User: The target is the gliding motility lipoprotein GldH from Bacteroidota, possibly just one domain of it: MKKFYLIIIIVIIAIDTQSCKDKETIIYEKEILLNNNLWAKNEIIKFNFNINDTSKIYSCLIKIKIDTNYTYNKFIFSTTLKTPDGSYRQSGFETQIDEDYKQKFIDKEEGVMIIEKEIYNNVKFKEKGEYEIGVMHNLPQDIFNVRSVEVKVIEGRG

The starting design is a 75-residue minibinder: EDELAEELYKALSDFGKYSDDQIELIIRMIFALSGGKKRVTIRPSSPPGDFDDLDYDDDDDEYPLYEIQYRIEDV

Folding the sequences together gives this model.
Amino acid sequence: MKKFYLIIIIVIIAIDTQSCKDKETIIYEKEILLNNNLWAKNEIIKFNFNINDTSKIYSCLIKIKIDTNYTYNKFIFSTTLKTPDGSYRQSGFETQIDEDYKQKFIDKEEGVMIIEKEIYNNVKFKEKGEYEIGVMHNLPQDIFNVRSVEVKVIEGRG
Amino acid sequence: EDELAEELYKALSDFGKYSDDQIELIIRMIFALSGGKKRVTIRPSSPPGDFDDLDYDDDDDEYPLYEIQYRIEDV
Repeated sequence: MKKFYLIIIIVIIAIDTQSCKDKETIIYEKEILLNNNLWAKNEIIKFNFNINDTSKIYSCLIKIKIDTNYTYNKFIFSTTLKTPDGSYRQSGFETQIDEDYKQKFIDKEEGVMIIEKEIYNNVKFKEKGEYEIGVMHNLPQDIFNVRSVEVKVIEGRG
Repeated sequence: EDELAEELYKALSDFGKYSDDQIELIIRMIFALSGGKKRVTIRPSSPPGDFDDLDYDDDDDEYPLYEIQYRIEDV
């Protein structure tokens, strides 16, 4: 009876660990807080990280926390990826911000709206070394409603 | 220095899309601004999504509005 109960507990524990979705490893995560919520036009926010294993796949995510009083109907930003050999990859992104979006993506505890983009999905880096992600908004003027910009790099296993 | 790369980043962000003429103008401006010491090589990638991406992929796709690769080299 008690040994059978212990076997059931062990099986339950094993099932929990196998169903866990921690196949992904965060190798880099940094959030940069903006002074006075100010993201100036042409201000590039930079994030540097290292890739040590070029045989693995990675994803890069950007999270932007915006005050709920943000008034534009879209958010536009661009990124660069600088490689160790000095090459750049530049990409532009747009998120439509309507009232449904605002209600759906508000973190009420922090009082912010979250914009999250996966800028690279399951990619391999060709080189070992230091990479740099630069992030710049592409709205026509300074933005006074941005609390932070965060970059997360995730090593995926598939 | 990275200042030239930052100016290029700003310039390319203003276009949203790039014609061959616009790319050539940017390359010529960088060469001139560097006093003939820096050359930009641009590798046009395939258009983002290249419009063969059908709705068979249910990942909400983060295809960029544009994508460009470039390198700044000493001449």

Where do they meet?

Reply: The binder's third strand pairs with the target strand running from Tyr88 to Gly92, while its first helix lies against the target's Ile44, Ser78, Thr80 and Met136. All structures and effects here come from computational prediction, with nothing measured. Each variant is compared with the parent, the best design up to that point.

User: What does leucine in place of the binder's Gln69, in the third strand, do?

Reply: Predicted binding is essentially unchanged, so the parent stays. Glutamine rests against the target's Arg89 and leucine does the same, suggesting that the amide adds little to this contact.

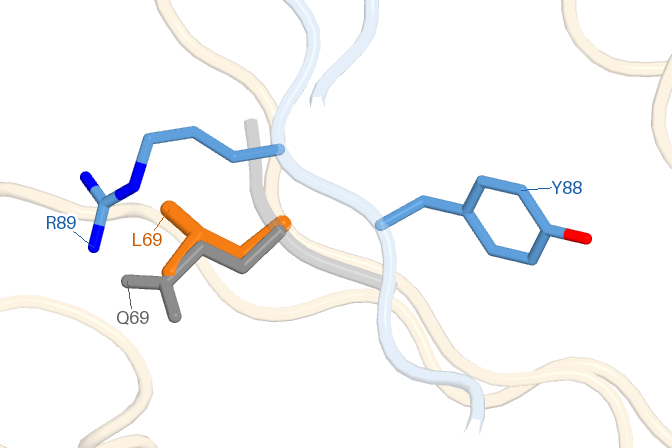
Leucine in place of Gln69 near Tyr88 and Arg89, with the old side chain gray, the new one orange and target residues blue. Each close-up shows one of several predicted models, with close polar atoms joined by dashes; some don't hold up in repeat predictions, and the text doesn't count them.

User: And asparagine in place of Tyr9, in the first helix?

Reply: Predicted binding is sharply reduced, and the substitution is dropped. Tyr9 nestles among the target's Ile44, Ser78, Thr79, Thr80, Gln90 and Met136, with hydrogen bonds that include the backbone of Ser78, Thr79 and Met136. The variant cannot be placed reliably on the target, probably because asparagine is too small and polar to fill the ring's space.

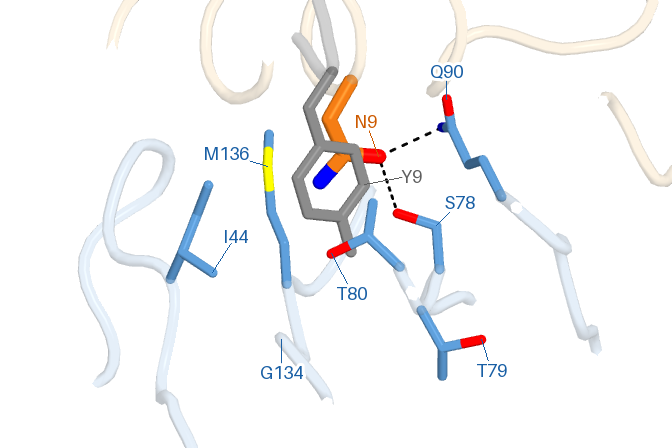
Asparagine in place of Tyr9, with target residues including Ile44, Ser78, Thr80, Gln90 and Met136.

User: What about glutamate in place of Asp55, in the second strand?

Reply: This improves predicted binding, and the variant becomes the parent. Neither acid touches the target consistently. Elsewhere, the binder's Ser13 loses its hydrogen bonds to the target's Ser78 and Gln90, while the backbone of binder Leu12 gains one to Gln90. The effect may be indirect, as these contacts do not clearly explain it.

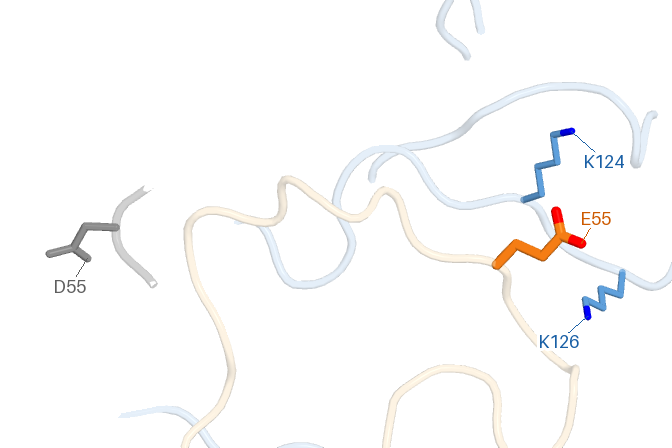
Glutamate in place of Asp55 near the target's Lys124 and Lys126, with the old binder overlaid on the new pose.

User: How does asparagine in place of Gln69 fare?

Reply: Predicted binding is reduced, so glutamine stays. Where glutamine leans on the target's Arg89, asparagine only grazes Arg89 and Tyr88. It keeps the amide but is a carbon shorter, so lost reach may be the cost.

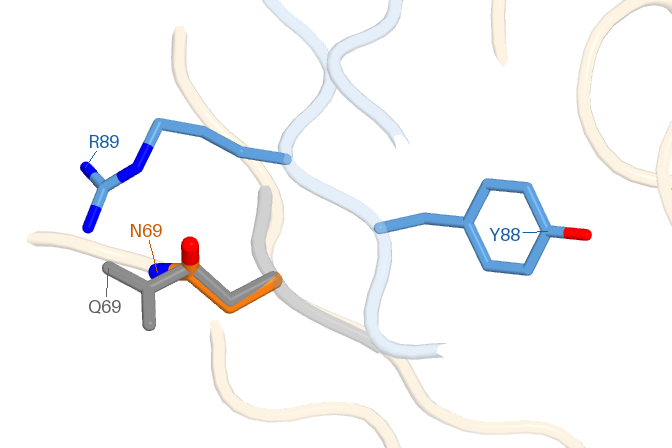
Asparagine in place of Gln69, beside the target's Tyr88 and Arg89.

User: Next door, what happens with aspartate in place of Tyr70?

Reply: The result is a large reduction in predicted binding, and the parent stands. Tyr70 pairs its backbone with the target's Tyr88, lies against Tyr88 and Gln90, and hydrogen-bonds to Gln90. With aspartate, no dependable arrangement emerges. A small, charged group is presumably a poor replacement for a ring covering this surface.

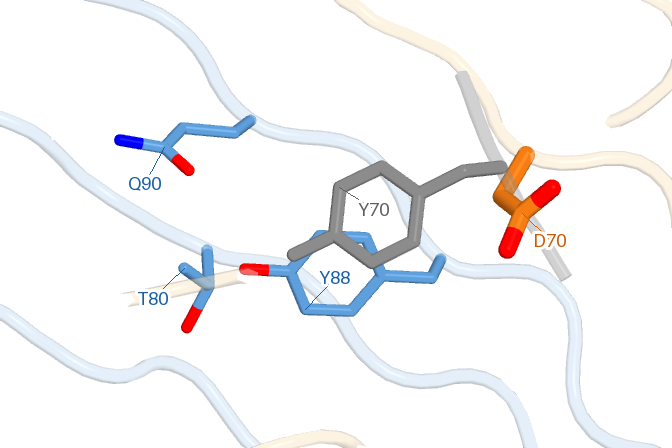
Aspartate in place of Tyr70, with the target's Thr80, Tyr88 and Gln90.

User: And aspartate in place of Tyr66, on the same strand?

Reply: Predicted binding is greatly reduced here too, and tyrosine is kept. Tyr66 stretches across the target's Gln90, Ser91 and Gly92, hydrogen-bonding to Gln90 and pairing backbones with Gly92. The variant's position is uncertain. Glycine has no side chain, which leaves room for a flat ring that aspartate probably cannot fill.

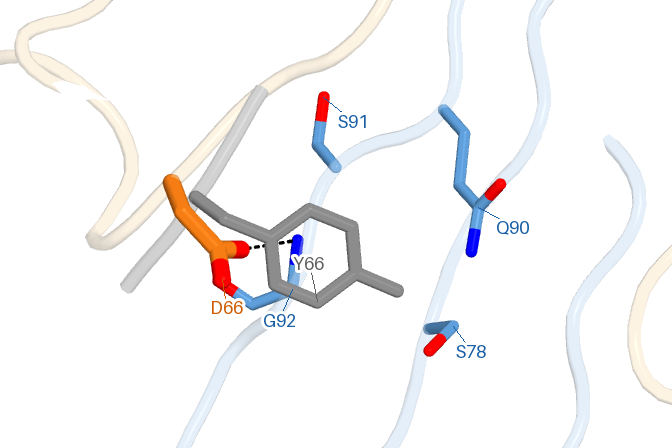
Aspartate in place of Tyr66, with the target's Ser78, Gln90, Ser91 and Gly92.

User: What does leucine in place of Gln69 do now that the parent carries Glu55?

Reply: This time it reduces predicted binding and is set aside. Both side chains still sit against the target's Arg89, so the contacts do not account for the difference. A substitution that looks neutral in one parent need not be neutral in another.

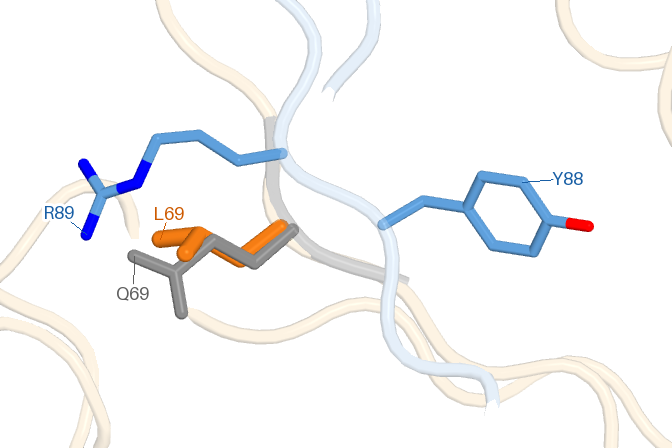
Leucine in place of Gln69 in the Glu55 parent, near the target's Tyr88 and Arg89.

User: What about proline in place of Tyr70?

Reply: Predicted binding falls steeply, so the parent is retained. The tyrosine's contacts with the target's Tyr88 and Gln90 give way to an unreliable pose. Proline removes the aromatic ring, and it also lacks the backbone NH used in strand pairing. Either could contribute.

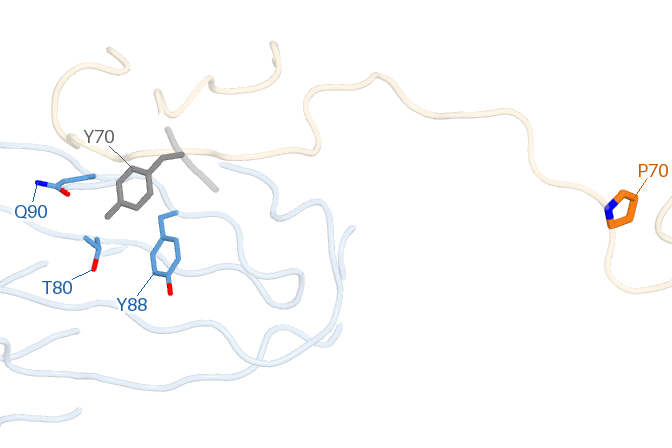
Proline in place of Tyr70 near the target's Thr80, Tyr88 and Gln90, with the variant overlaid on the parent's pose.

User: How about aspartate in place of Gln69?

Reply: Predicted binding is reduced, and Gln69 remains. Aspartate keeps the contact with the target's Arg89 and adds a salt bridge to it. The binder's Glu67 also settles against target Ser91, but binder Tyr70 loses its hydrogen bond to Gln90. Arg89 already pairs with Glu67, so another acid may offer too little to offset that loss.

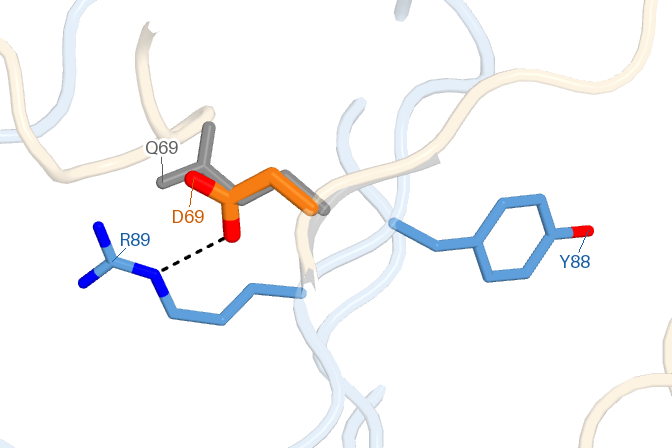
Aspartate in place of Gln69, next to the target's Tyr88 and Arg89.

User: What comes of threonine in place of Tyr66?

Reply: It reduces predicted binding and is not carried forward. Threonine suits strands and preserves the backbone pairing with the target's Gly92, but the ring's packing and the hydrogen bond to Gln90 disappear. The binder's Leu65 also stops resting against Gly92, Phe93 and Glu94. New backbone hydrogen bonds, from binder Gly49 to target Arg89 and from binder Phe51 and Asp53 to target Lys126, apparently do not compensate.

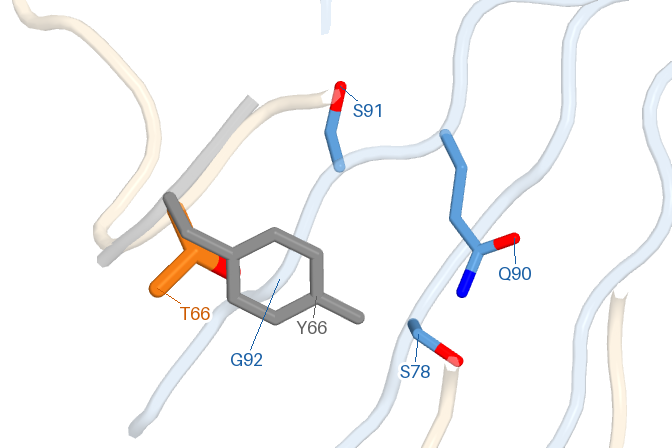
Threonine in place of Tyr66, with the target's Ser78, Gln90, Ser91 and Gly92.

User: And glutamate in place of Asp52, in a loop?

Reply: Predicted binding stays about the same, as does the parent. Aspartate has no lasting contact with the target, and the longer glutamate just brushes its Lys124 and Lys126. The charges are complementary, but so light a touch seems to count for little.

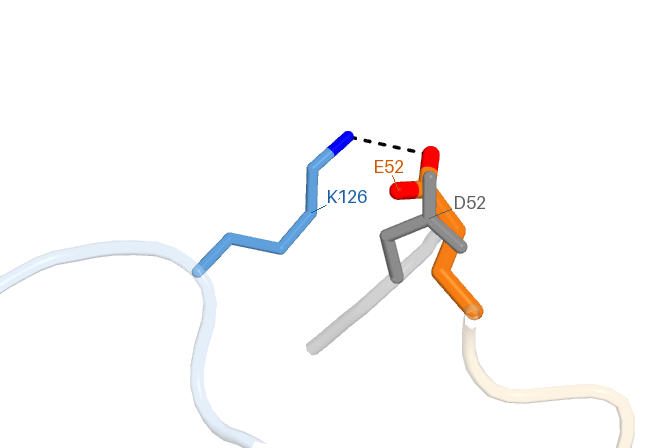
Glutamate in place of Asp52 near the target's Lys126, with the old binder overlaid on the new pose.

User: What does histidine in place of Tyr66 do?

Reply: Predicted binding is heavily reduced, and the variant is discarded. The parent's tyrosine spans the target's Gln90 to Gly92, whereas the histidine variant finds no convincing placement. Together with aspartate and threonine, this suggests that the site favors tyrosine's size and reach, which a smaller aromatic ring does not supply.

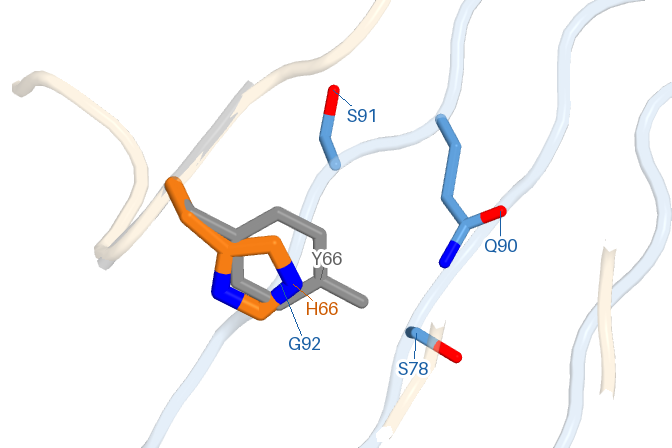
Histidine in place of Tyr66, with the target's Ser78, Gln90, Ser91 and Gly92.

User: And arginine in place of Tyr70?

Reply: Again there is a large reduction in predicted binding, so Tyr70 stays. The model becomes too uncertain to assign new contacts. Arginine is long and can donate hydrogen bonds, but its flexible, charged side chain probably cannot reproduce the fit of a neutral ring against the target's Tyr88 and Gln90.

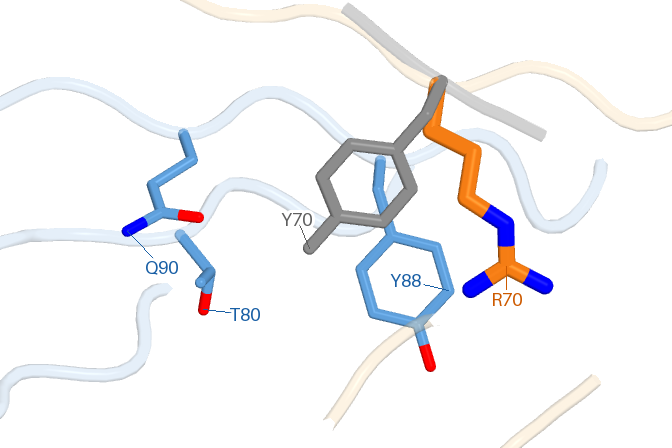
Arginine in place of Tyr70, with the target's Thr80, Tyr88 and Gln90.

User: What happens with proline in place of Lys10, in the first helix?

Reply: Predicted binding is improved, making this the new parent. Lys10 lies against the target's Asn42 and Met136, while proline makes no steady contact, and the pose shifts. In the first helix, Asp2 loses its salt bridge to target Lys82, Ala5 leaves Tyr88 and Glu6 leaves Ile44.

The binder's second helix moves in: Leu25 contacts target Asn138 and forms a backbone hydrogen bond to Gln90, and Arg28 hydrogen-bonds to Asn42. Proline tends to break helices, so it may work by unsettling the first helix and letting the second take over.

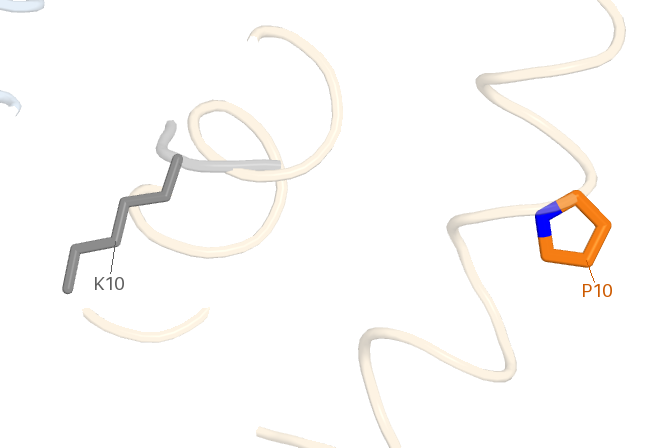
Proline in place of Lys10, with the old binder overlaid on the new pose and no target residue close enough to draw.

User: What about valine in place of Ile68, in the third strand?

Reply: Valine improves predicted binding and is carried forward. It keeps isoleucine's backbone pairing with the target's Gln90 and now also fits against that residue. The backbone of binder Gly49 gains a hydrogen bond to target Arg89, while binder Asp53 loses contact with Thr83. Valine has the same strand-friendly branching with one carbon fewer, which may allow a snugger fit.

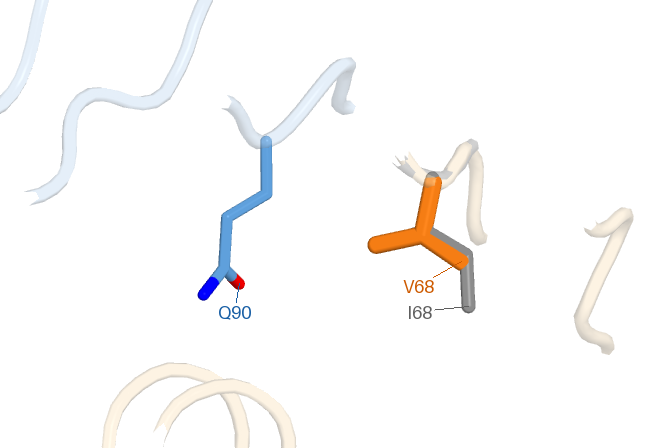
Valine in place of Ile68, beside the target's Gln90.

User: And aspartate in place of Glu67?

Reply: Predicted binding is drastically reduced, so glutamate is kept. Glu67 lies along the target's Arg89 and Ser91, with a salt bridge to the former and a hydrogen bond to the latter. The aspartate variant has no trustworthy pose. Since the charge is the same, the likely causes are shorter reach and aspartate's lower preference for strands.

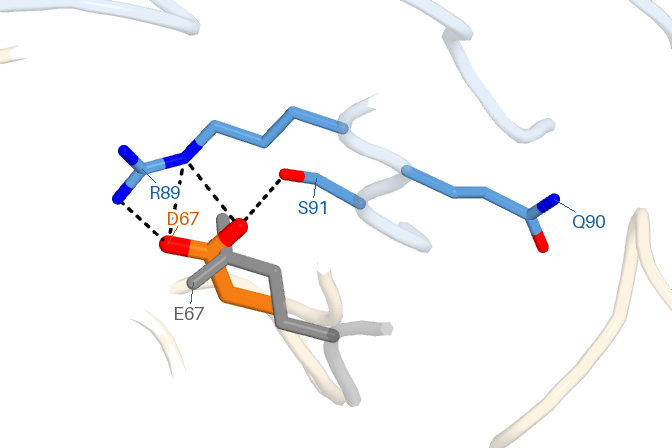
Aspartate in place of Glu67, with the target's Arg89, Gln90 and Ser91.

User: How does threonine in place of Tyr66 fare in this parent?

Reply: Once more predicted binding is reduced, and the parent holds. Tyr66 now hydrogen-bonds to the target's Ser78 as well as Gln90. Threonine keeps the pairing with Gly92 and adds a hydrogen bond to its backbone, but gives up the ring's contacts.

Nearby, binder Ile26 replaces Leu25 as a backbone partner of Gln90, and binder Met29 meets target Thr79. Binder Arg28 and Gly49 lose their contacts with target Lys41 and Arg89, respectively. The missing ring is again the likeliest cause.

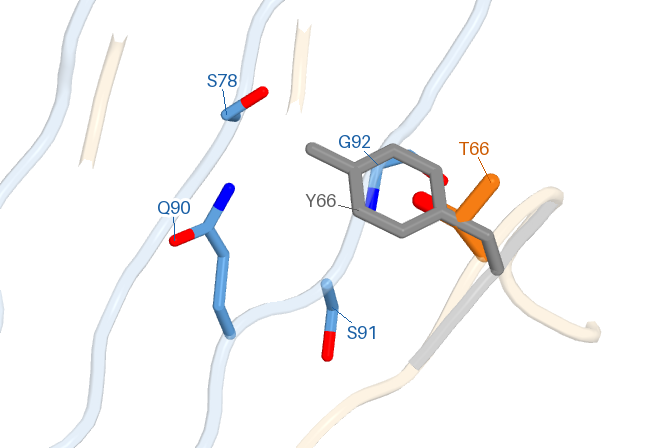
Threonine in place of Tyr66 in the Val68 parent, with the target's Ser78, Gln90, Ser91 and Gly92.

User: Which design comes out best overall?

Reply: The one with proline in place of Lys10, glutamate in place of Asp55 and valine in place of Ile68. Its predicted binding is greatly improved over the start, and its interface is modelled with confidence.

Its sequence is: EDELAEELYPALSDFGKYSDDQIELIIRMIFALSGGKKRVTIRPSSPPGDFDDLEYDDDDDEYPLYEVQYRIEDV

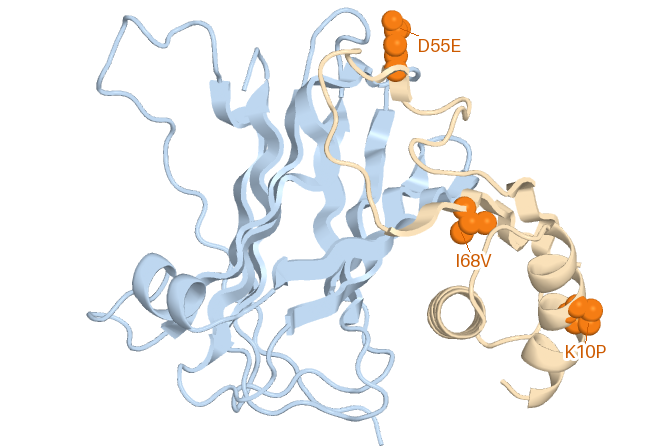
The final complex, with the target pale blue, the binder pale orange and the side chains that differ from the start as orange spheres.

User: So what does this target want from a binder?

Reply: The predictions favor a strand that pairs with the target's Tyr88, Gln90 and Gly92. On that binder strand, they favor tyrosines at 66 and 70, whose rings cover the surface and hydrogen-bond to Gln90, and glutamate at 67 to reach Arg89 and Ser91. Compact valine is preferred to isoleucine at 68, and nothing tried beats glutamine at 69.

The target's patch around Ile44, Ser78, Thr80 and Met136 appears to want a sizeable, largely nonpolar side chain. Binder Tyr9 supplies it at first, and Met29 does so in the final design, with Arg28 hydrogen-bonding nearby. The binder's Asp53, Glu55 and Asp57 also end up pairing backbones with target Lys126, Lys124 and Asn122, with Leu54 tucked against Leu81, Tyr120 and Phe125. Of these final contacts, none is tested by a substitution in that design.

The predictions argue against replacing either strand tyrosine, shortening Glu67, putting proline in the pairing strand, or adding an acid at 69 just for a salt bridge. Proline at 10 is favored, but probably because it changes which helix faces the target, so it may not transfer to other binders.